Designing a minibinder against a Mitsuokella GGDEF domain-containing protein

Our target is a GGDEF domain-containing protein from Mitsuokella.

Target sequence: MQRDILATKWPIYDAKGNIAGLMGYFVSAEALARVQQQSHKAAFVDAVTGLANVKGLLFLLAQYLDEYRFSHRNFVAIFIKIRAIDRLLRRYGTEACDEVLCCIAEEIRRVLGPVGASGRFERNQFLVFSQYNSQEEVRDLGQRLRTGIESIHNFGQRSCTLFVELHMAYPQDQSDFYEDIITALLGSSRKK

Starting binder, 63 residues: MSDNEALLFIEYYDEEDGKYKRIEAIIPLEQFELFLNLVKLQEKIPVEFVKKFLERHGGKEVN

This is the structural model for those sequences.
Amino acid sequence: MQRDILATKWPIYDAKGNIAGLMGYFVSAEALARVQQQSHKAAFVDAVTGLANVKGLLFLLAQYLDEYRFSHRNFVAIFIKIRAIDRLLRRYGTEACDEVLCCIAEEIRRVLGPVGASGRFERNQFLVFSQYNSQEEVRDLGQRLRTGIESIHNFGQRSCTLFVELHMAYPQDQSDFYEDIITALLGSSRKK
Amino acid sequence: MSDNEALLFIEYYDEEDGKYKRIEAIIPLEQFELFLNLVKLQEKIPVEFVKKFLERHGGKEVN
Repeated sequence: MQRDILATKWPIYDAKGNIAGLMGYFVSAEALARVQQQSHKAAFVDAVTGLANVKGLLFLLAQYLDEYRFSHRNFVAIFIKIRAIDRLLRRYGTEACDEVLCCIAEEIRRVLGPVGASGRFERNQFLVFSQYNSQEEVRDLGQRLRTGIESIHNFGQRSCTLFVELHMAYPQDQSDFYEDIITALLGSSRKK
Repeated sequence: MSDNEALLFIEYYDEEDGKYKRIEAIIPLEQFELFLNLVKLQEKIPVEFVKKFLERHGGKEVN
């Protein structure tokens, strides 16, 4: 079997689209192939909510980008953050927190319908992908998501108040869009 | 470098400093695989995209 180091370089670009330099990496070919095999077999579903997990969101993103690039279908990525989840976890523990997360996921699925694309990352954040024909459609979707989630006042025998923070990102914004995605899905850097 | 890590680097011209720079970091293999998946989705890889990812993993300028 091949045990060589993969060494590859690609061009990297400045904000004007001009070549600014190169990106490259060195990695064990066998180790990378092993992780890629495991990633391919990994579940794409968040065990708590049944929405997509990070790998599932990346899979969905690839499909939306293909349609954007090759079929000219505009889409928006809607980032959803609910700060109250951290407080609920501290006050009531994991089981109660998971109940609220499931309620939120049910509202997201209700708003998007059966063909919607959504997932959860981090404890308290969700991401939605939606094709659209106008900014009015994006605004209406965002409002429906906010209203649906903020209408959750009870979970089990407990009450809650949820406030939703929304951020919209668009693939035509290129580097800014991918910065939003990498920040969200690849997470904050863990200390080494 | 271990089996569970990749070395990722960029070499680019920094217009603010007027010189070429190399920044590199050791990336855990799972994070590197996810990064490659995201990079493959882009038509042109922006220097700032990779620079920020390297910085998140303790990336530093090398001589």

All structures and binding effects here come from computation, not measurement.

1. Our first candidate substitutes I to D at position 27 and E to H at position 30, and is predicted to underperform the starting design. Strand position 27 has no stable target contact either way, while helix position 30 loses a faint touch on target V35. Elsewhere, binder L8 leaves target M23. The substituted sites' own contacts explain little.

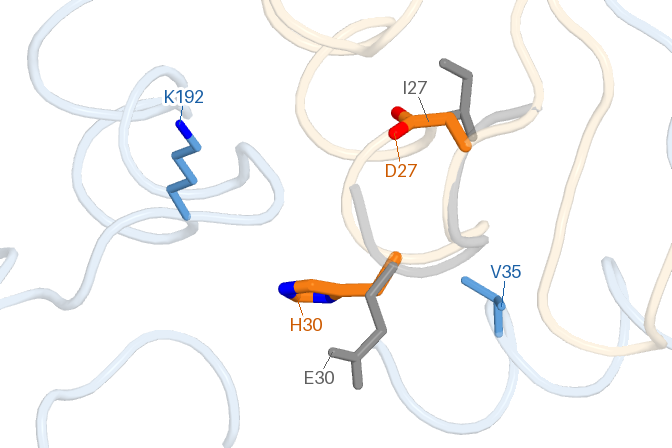
I to D at 27 and E to H at 30 with target V35 and K192; old side chains are gray, new ones orange and target residues blue. In every panel, a dashed line is a polar contact in that particular model; a bond that most other predictions lack is treated as absent in the text.

2. Substituting F to Y at position 32 and I to L at position 45 is expected to lower affinity. In the binder's first helix, Y32 gains a hydrogen bond to target Y25 but loses V27. Loop residue L45 trades target W10 for M23. The new hydroxyl may suit a greasy patch poorly, though either substitution could be responsible.

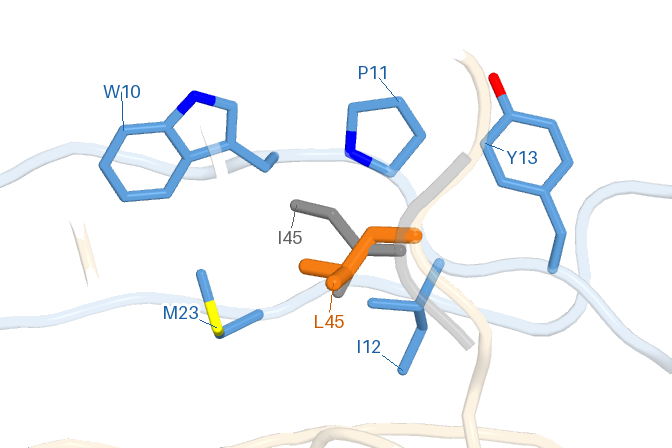
I to L at 45, with target W10, I12, Y13 and M23.

3. With the running best as the baseline, Q to G at position 42 and K to Y at position 44 lower predicted affinity. Both sit in the loop between the binder's helices. Glycine gives up packing on target Y178. Tyrosine stays against target Y13 and gains a backbone hydrogen bond to R69, but loses lysine's bond to the G17 backbone. Binder L38 also leaves target I181 and I182, suggesting a wider disturbance.

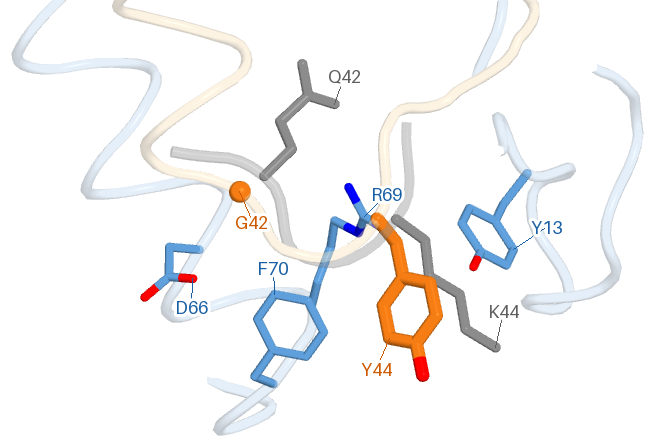
Q to G at 42 and K to Y at 44, with target Y13, D66 and R69, the old binder overlaid on the new pose.

4. Next come E to L at position 5 and L to I at position 29, which roughly match the running best in the predictions. Strand position 5 only grazes target V27 either way. Helix residue I29 keeps target L32 and V35 but drops A31, a loss that seems tolerable. We keep neither substitution.

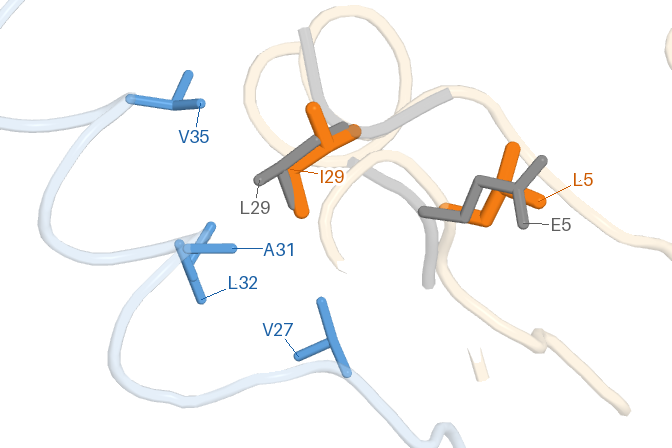
E to L at 5 and L to I at 29, with target V27, A31, L32 and V35.

5. Substituting N to Y at position 4 and F to M at position 49 is expected to leave affinity about intact. Loop position 4 loses only a glancing contact with target R34. In the second helix, M49 covers target Y178 and I182 as phenylalanine does, so a long, flexible hydrophobe can apparently stand in here. The running best is unchanged.

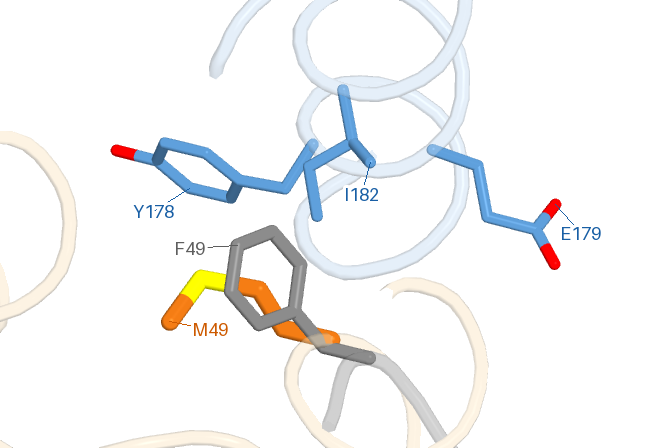
F to M at 49, with target Y178, E179 and I182.

6. Against the same baseline, N to R at position 37 and I to V at position 45 raise predicted affinity. Helix position 37 goes from no stable contact to brushing target Q36. The smaller V45 releases target W10 but keeps I12 and its backbone hydrogen bond with target Y13. Binder V39 now reaches target M23, and binder K40 reaches W10. Perhaps the neighbors settle more snugly, but we cannot divide the credit. Both substitutions enter the running best.

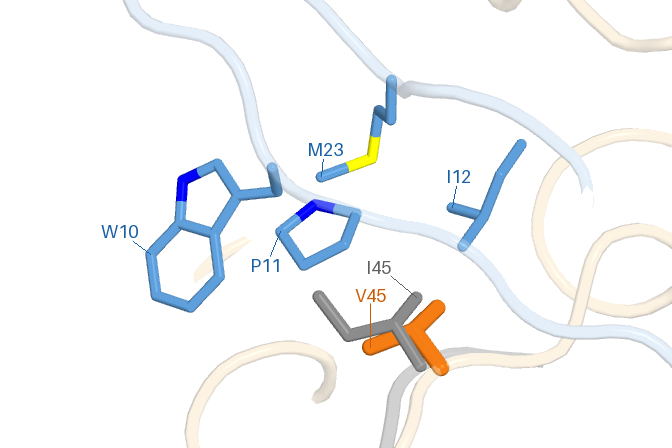
I to V at 45, with target W10, P11, I12 and M23.

7. This candidate carries Y to I at position 12 and E to D at position 43, and is predicted to underperform the running best. Strand position 12 remains marginal to the interface, though neighboring binder Y13 loses its backbone hydrogen bond with target A20. In the loop, the salt bridge to target R69 disappears, plausibly because aspartate is one carbon shorter.

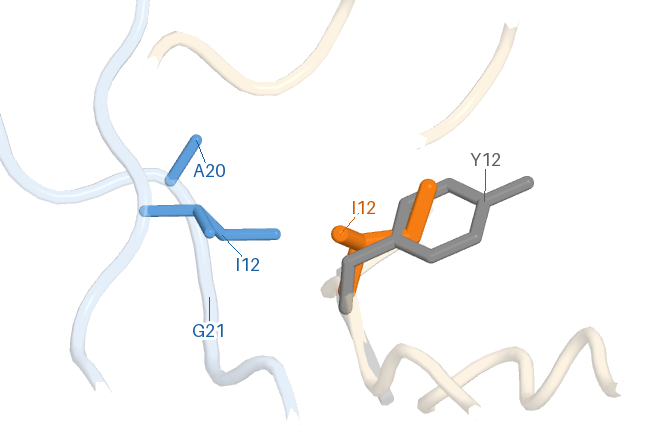
Y to I at 12, with target I12, A20 and G21.

8. Substituting V to M at position 45 and R to M at position 56 is expected to lower affinity. M45 preserves valine's contacts. On the second helix, M56 spreads across target I182, T183, L186, G187 and R190, but loses arginine's salt bridge with E179 and hydrogen bond to T183. Extra packing may be a poor trade for those polar links, or the longer M45 may fit less well.

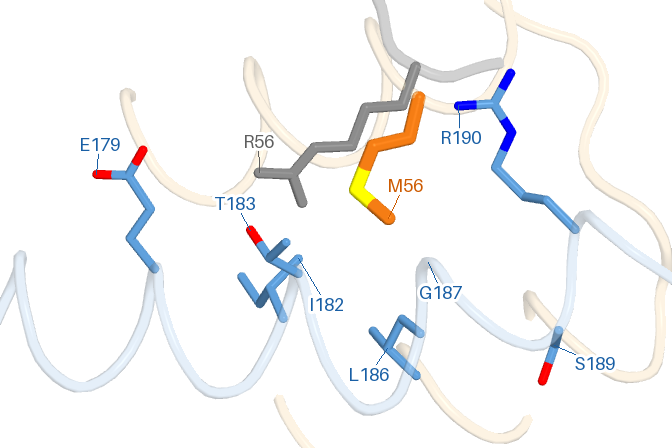
R to M at 56, with target E179, I182, T183, L186 and R190.

9. Relative to the running best, F to Q at position 9 and F to A at position 49 lower predicted affinity. Strand residue Q9 keeps its backbone hydrogen bond with target G24 and its contact with F26, but no longer packs against L22, G24 or Y25. A49 retains target Y178 and loses I182. Removing both rings probably leaves hydrophobic surface uncovered.

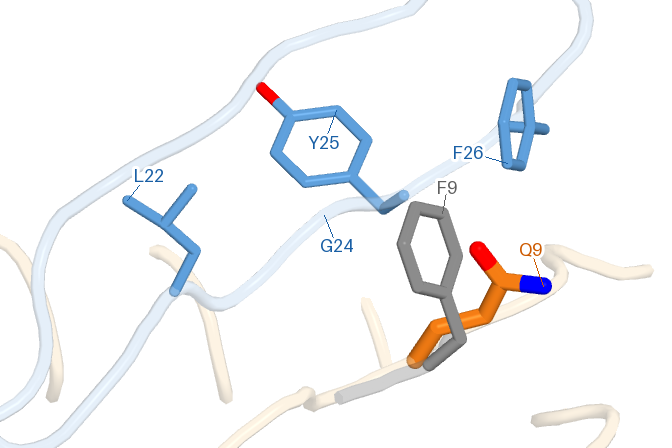
F to Q at 9, with target L22, G24, Y25 and F26.

10. Now we have Q to H at position 31 and L to I at position 34, a pair predicted to outperform the running best. Both lie in the first helix. H31 rests against target L186, which glutamine only skims. I34 gives up target K55, keeps L58 and L186, and adds V54 and L185. Binder R37 and L38 also reach target L58. A better filled hydrophobic patch is a likely explanation, and we carry both substitutions forward.

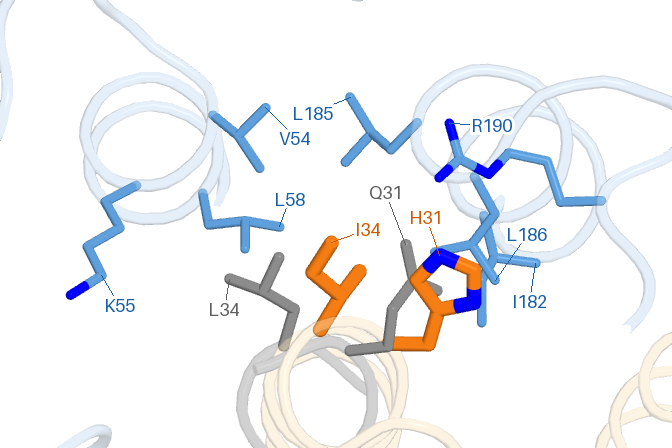
Q to H at 31 and L to I at 34, with target V54, K55, L58, L185 and L186.

11. Substituting A to V at position 6 and R to N at position 56 is expected to lower affinity. Strand residue V6 sits on target V27 just as alanine does. Short, neutral N56 loses the links to target E179 and T183, although binder K52 picks up a salt bridge with E179. As in candidate 8, arginine's reach and charge look useful.

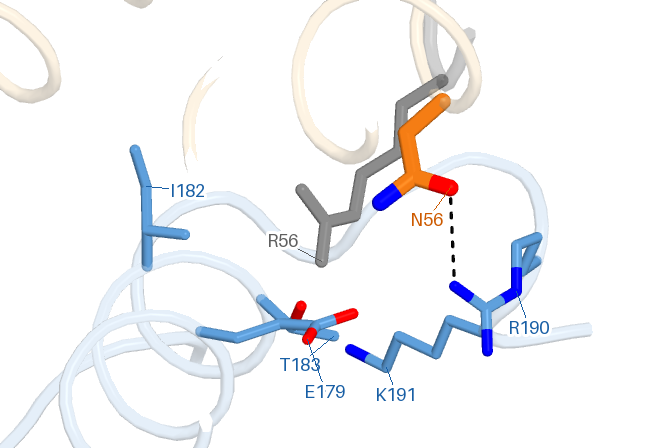
R to N at 56, with target E179, T183 and R190.

12. With the running best as the baseline, E to M at position 43 and F to L at position 53 sharply lower predicted affinity. M43 exchanges the salt bridge with target R69 for packing on L65 and Y178. In the second helix, L53 loses target I182 and scarcely reaches L186. Both the missing charge pair and the missing ring could contribute.

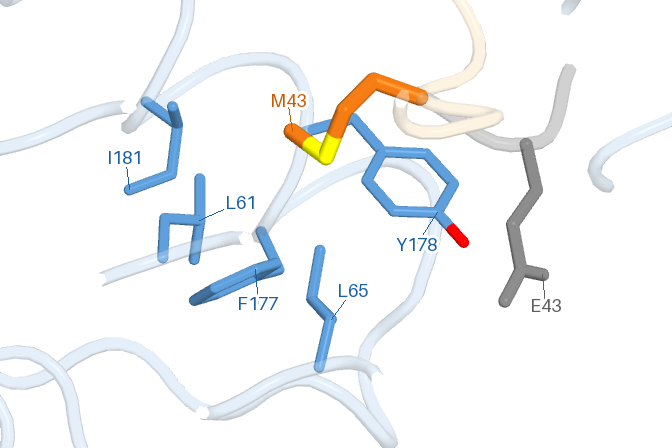
E to M at 43, with target L61, L65, Y178 and I181, the old binder overlaid on the new pose.

13. The candidate with V to Y at position 45 and E to Q at position 55 is predicted to underperform the running best by a wide margin. Helix position 55 loses only a faint contact with target K191. Y45 adds target W10, but binder V39 leaves target M23 and binder Y13 loses its backbone bond with A20. The bulky ring may be displacing its neighbors.

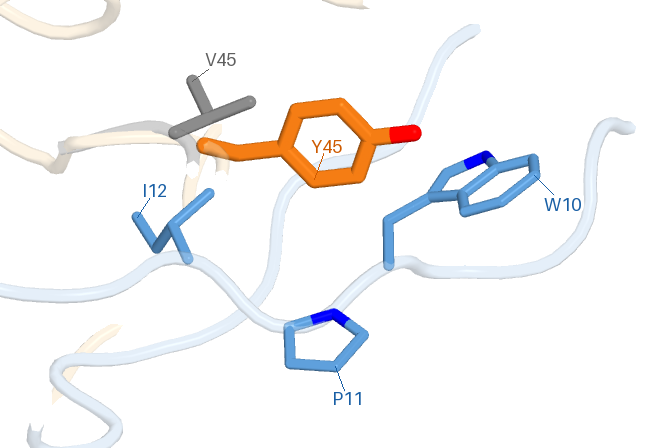
V to Y at 45, with target W10, P11 and I12.

14. Substituting M to Y at position 1 and I to L at position 10 is expected to lower affinity. The terminal residue lies against target F26 either way. On the strand, L10 keeps target I12 but loses M23, as does binder L8. Isoleucine's branching near the backbone generally suits strands, and may help seat this one.

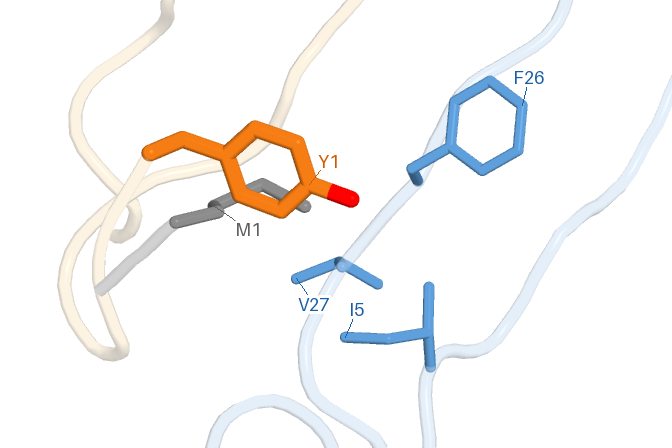
M to Y at 1, with target I5, F26 and V27.

15. Against the running best, L to I at position 7 and F to V at position 49 greatly lower predicted affinity. Strand residue I7 preserves the packing and backbone hydrogen bond with target F26. V49 keeps target I182 but swaps Y178 for E179, while binder H31 and I34 lose target L186 and L185, respectively. Valine, short and less comfortable in helices, may shift the packing.

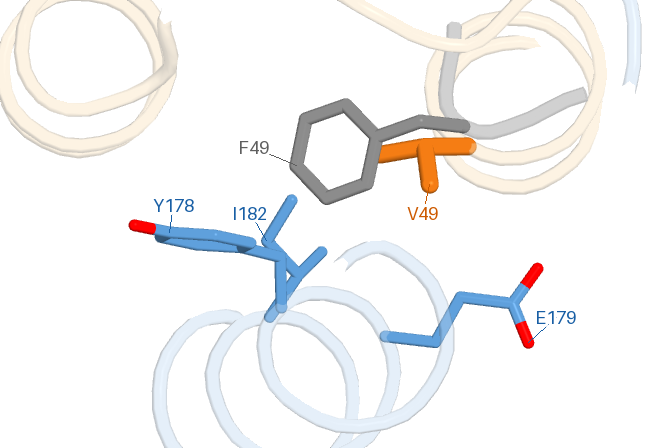
F to V at 49, with target Y178, E179 and I182.

16. Here the substitutions are K to V at position 44 and F to M at position 49, predicted to fall far below the running best. V44 keeps target Y13 but loses the hydrogen bond to G17. M49 now only brushes target Y178 and misses I182. Methionine is tolerated in candidate 5, which casts suspicion on losing the lysine, but the surrounding sequence differs and methionine itself packs less well here.

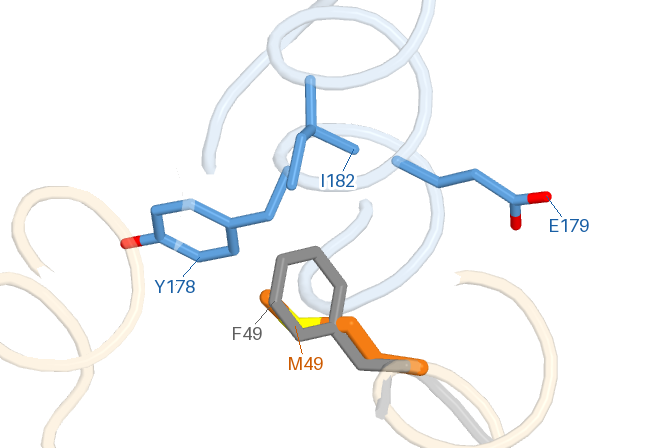
F to M at 49, with target Y178, E179 and I182.

17. Substituting L to P at position 38 and K to N at position 40 is expected to lower affinity severely. Position 38 loses target L58, I181 and I182, while position 40 gains only a slight touch on target W10. Proline lacks the backbone hydrogen a helix needs, so it probably distorts the first helix as well as removing a hydrophobic anchor.

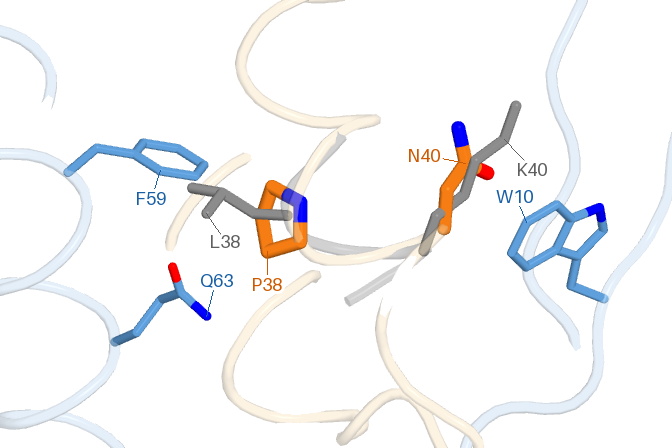
L to P at 38 and K to N at 40, with target W10, F59 and Q63, the old binder overlaid on the new pose.

The overall best is candidate 10, which combines Q to H at position 31, L to I at position 34, N to R at position 37 and I to V at position 45. It is predicted to bind far better than the starting design, with a confidently modelled interface.

Final sequence: MSDNEALLFIEYYDEEDGKYKRIEAIIPLEHFEIFLRLVKLQEKVPVEFVKKFLERHGGKEVN

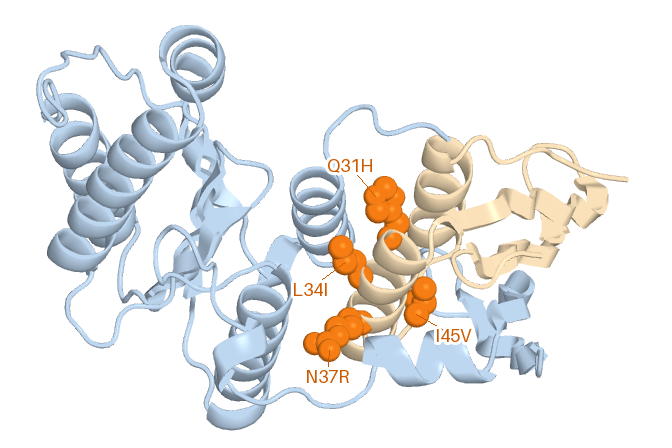
The final complex, with the target pale blue, the binder pale orange and side chains that differ from the start as orange spheres.

So what does this target want? The predictions favor a binder strand whose positions 7, 9, 11 and 13 pair through the backbone with target F26, G24, L22 and A20, supported by an aromatic at 9 and isoleucine at 10. They favor hydrophobic helix faces: binder F32 on target Y25 and V27, binder I34, L38 and L41 across the target helices bearing L58 and I181, and binder F49 and F53 on target Y178, I182 and L186. Histidine at 31 and arginine at 37 accompany this packing, and compact valine does best at 45.

They also favor long, charged side chains that make specific links: binder E43 to target R69, binder K44 to the target's G17 backbone, and binder R56 to target E179 and T183. Because every substitution comes paired with another, these preferences remain inferences. On that footing, avoid shortening or neutralizing those charged residues, putting small side chains in place of the aromatic anchors, crowding position 45, or placing proline within the first helix.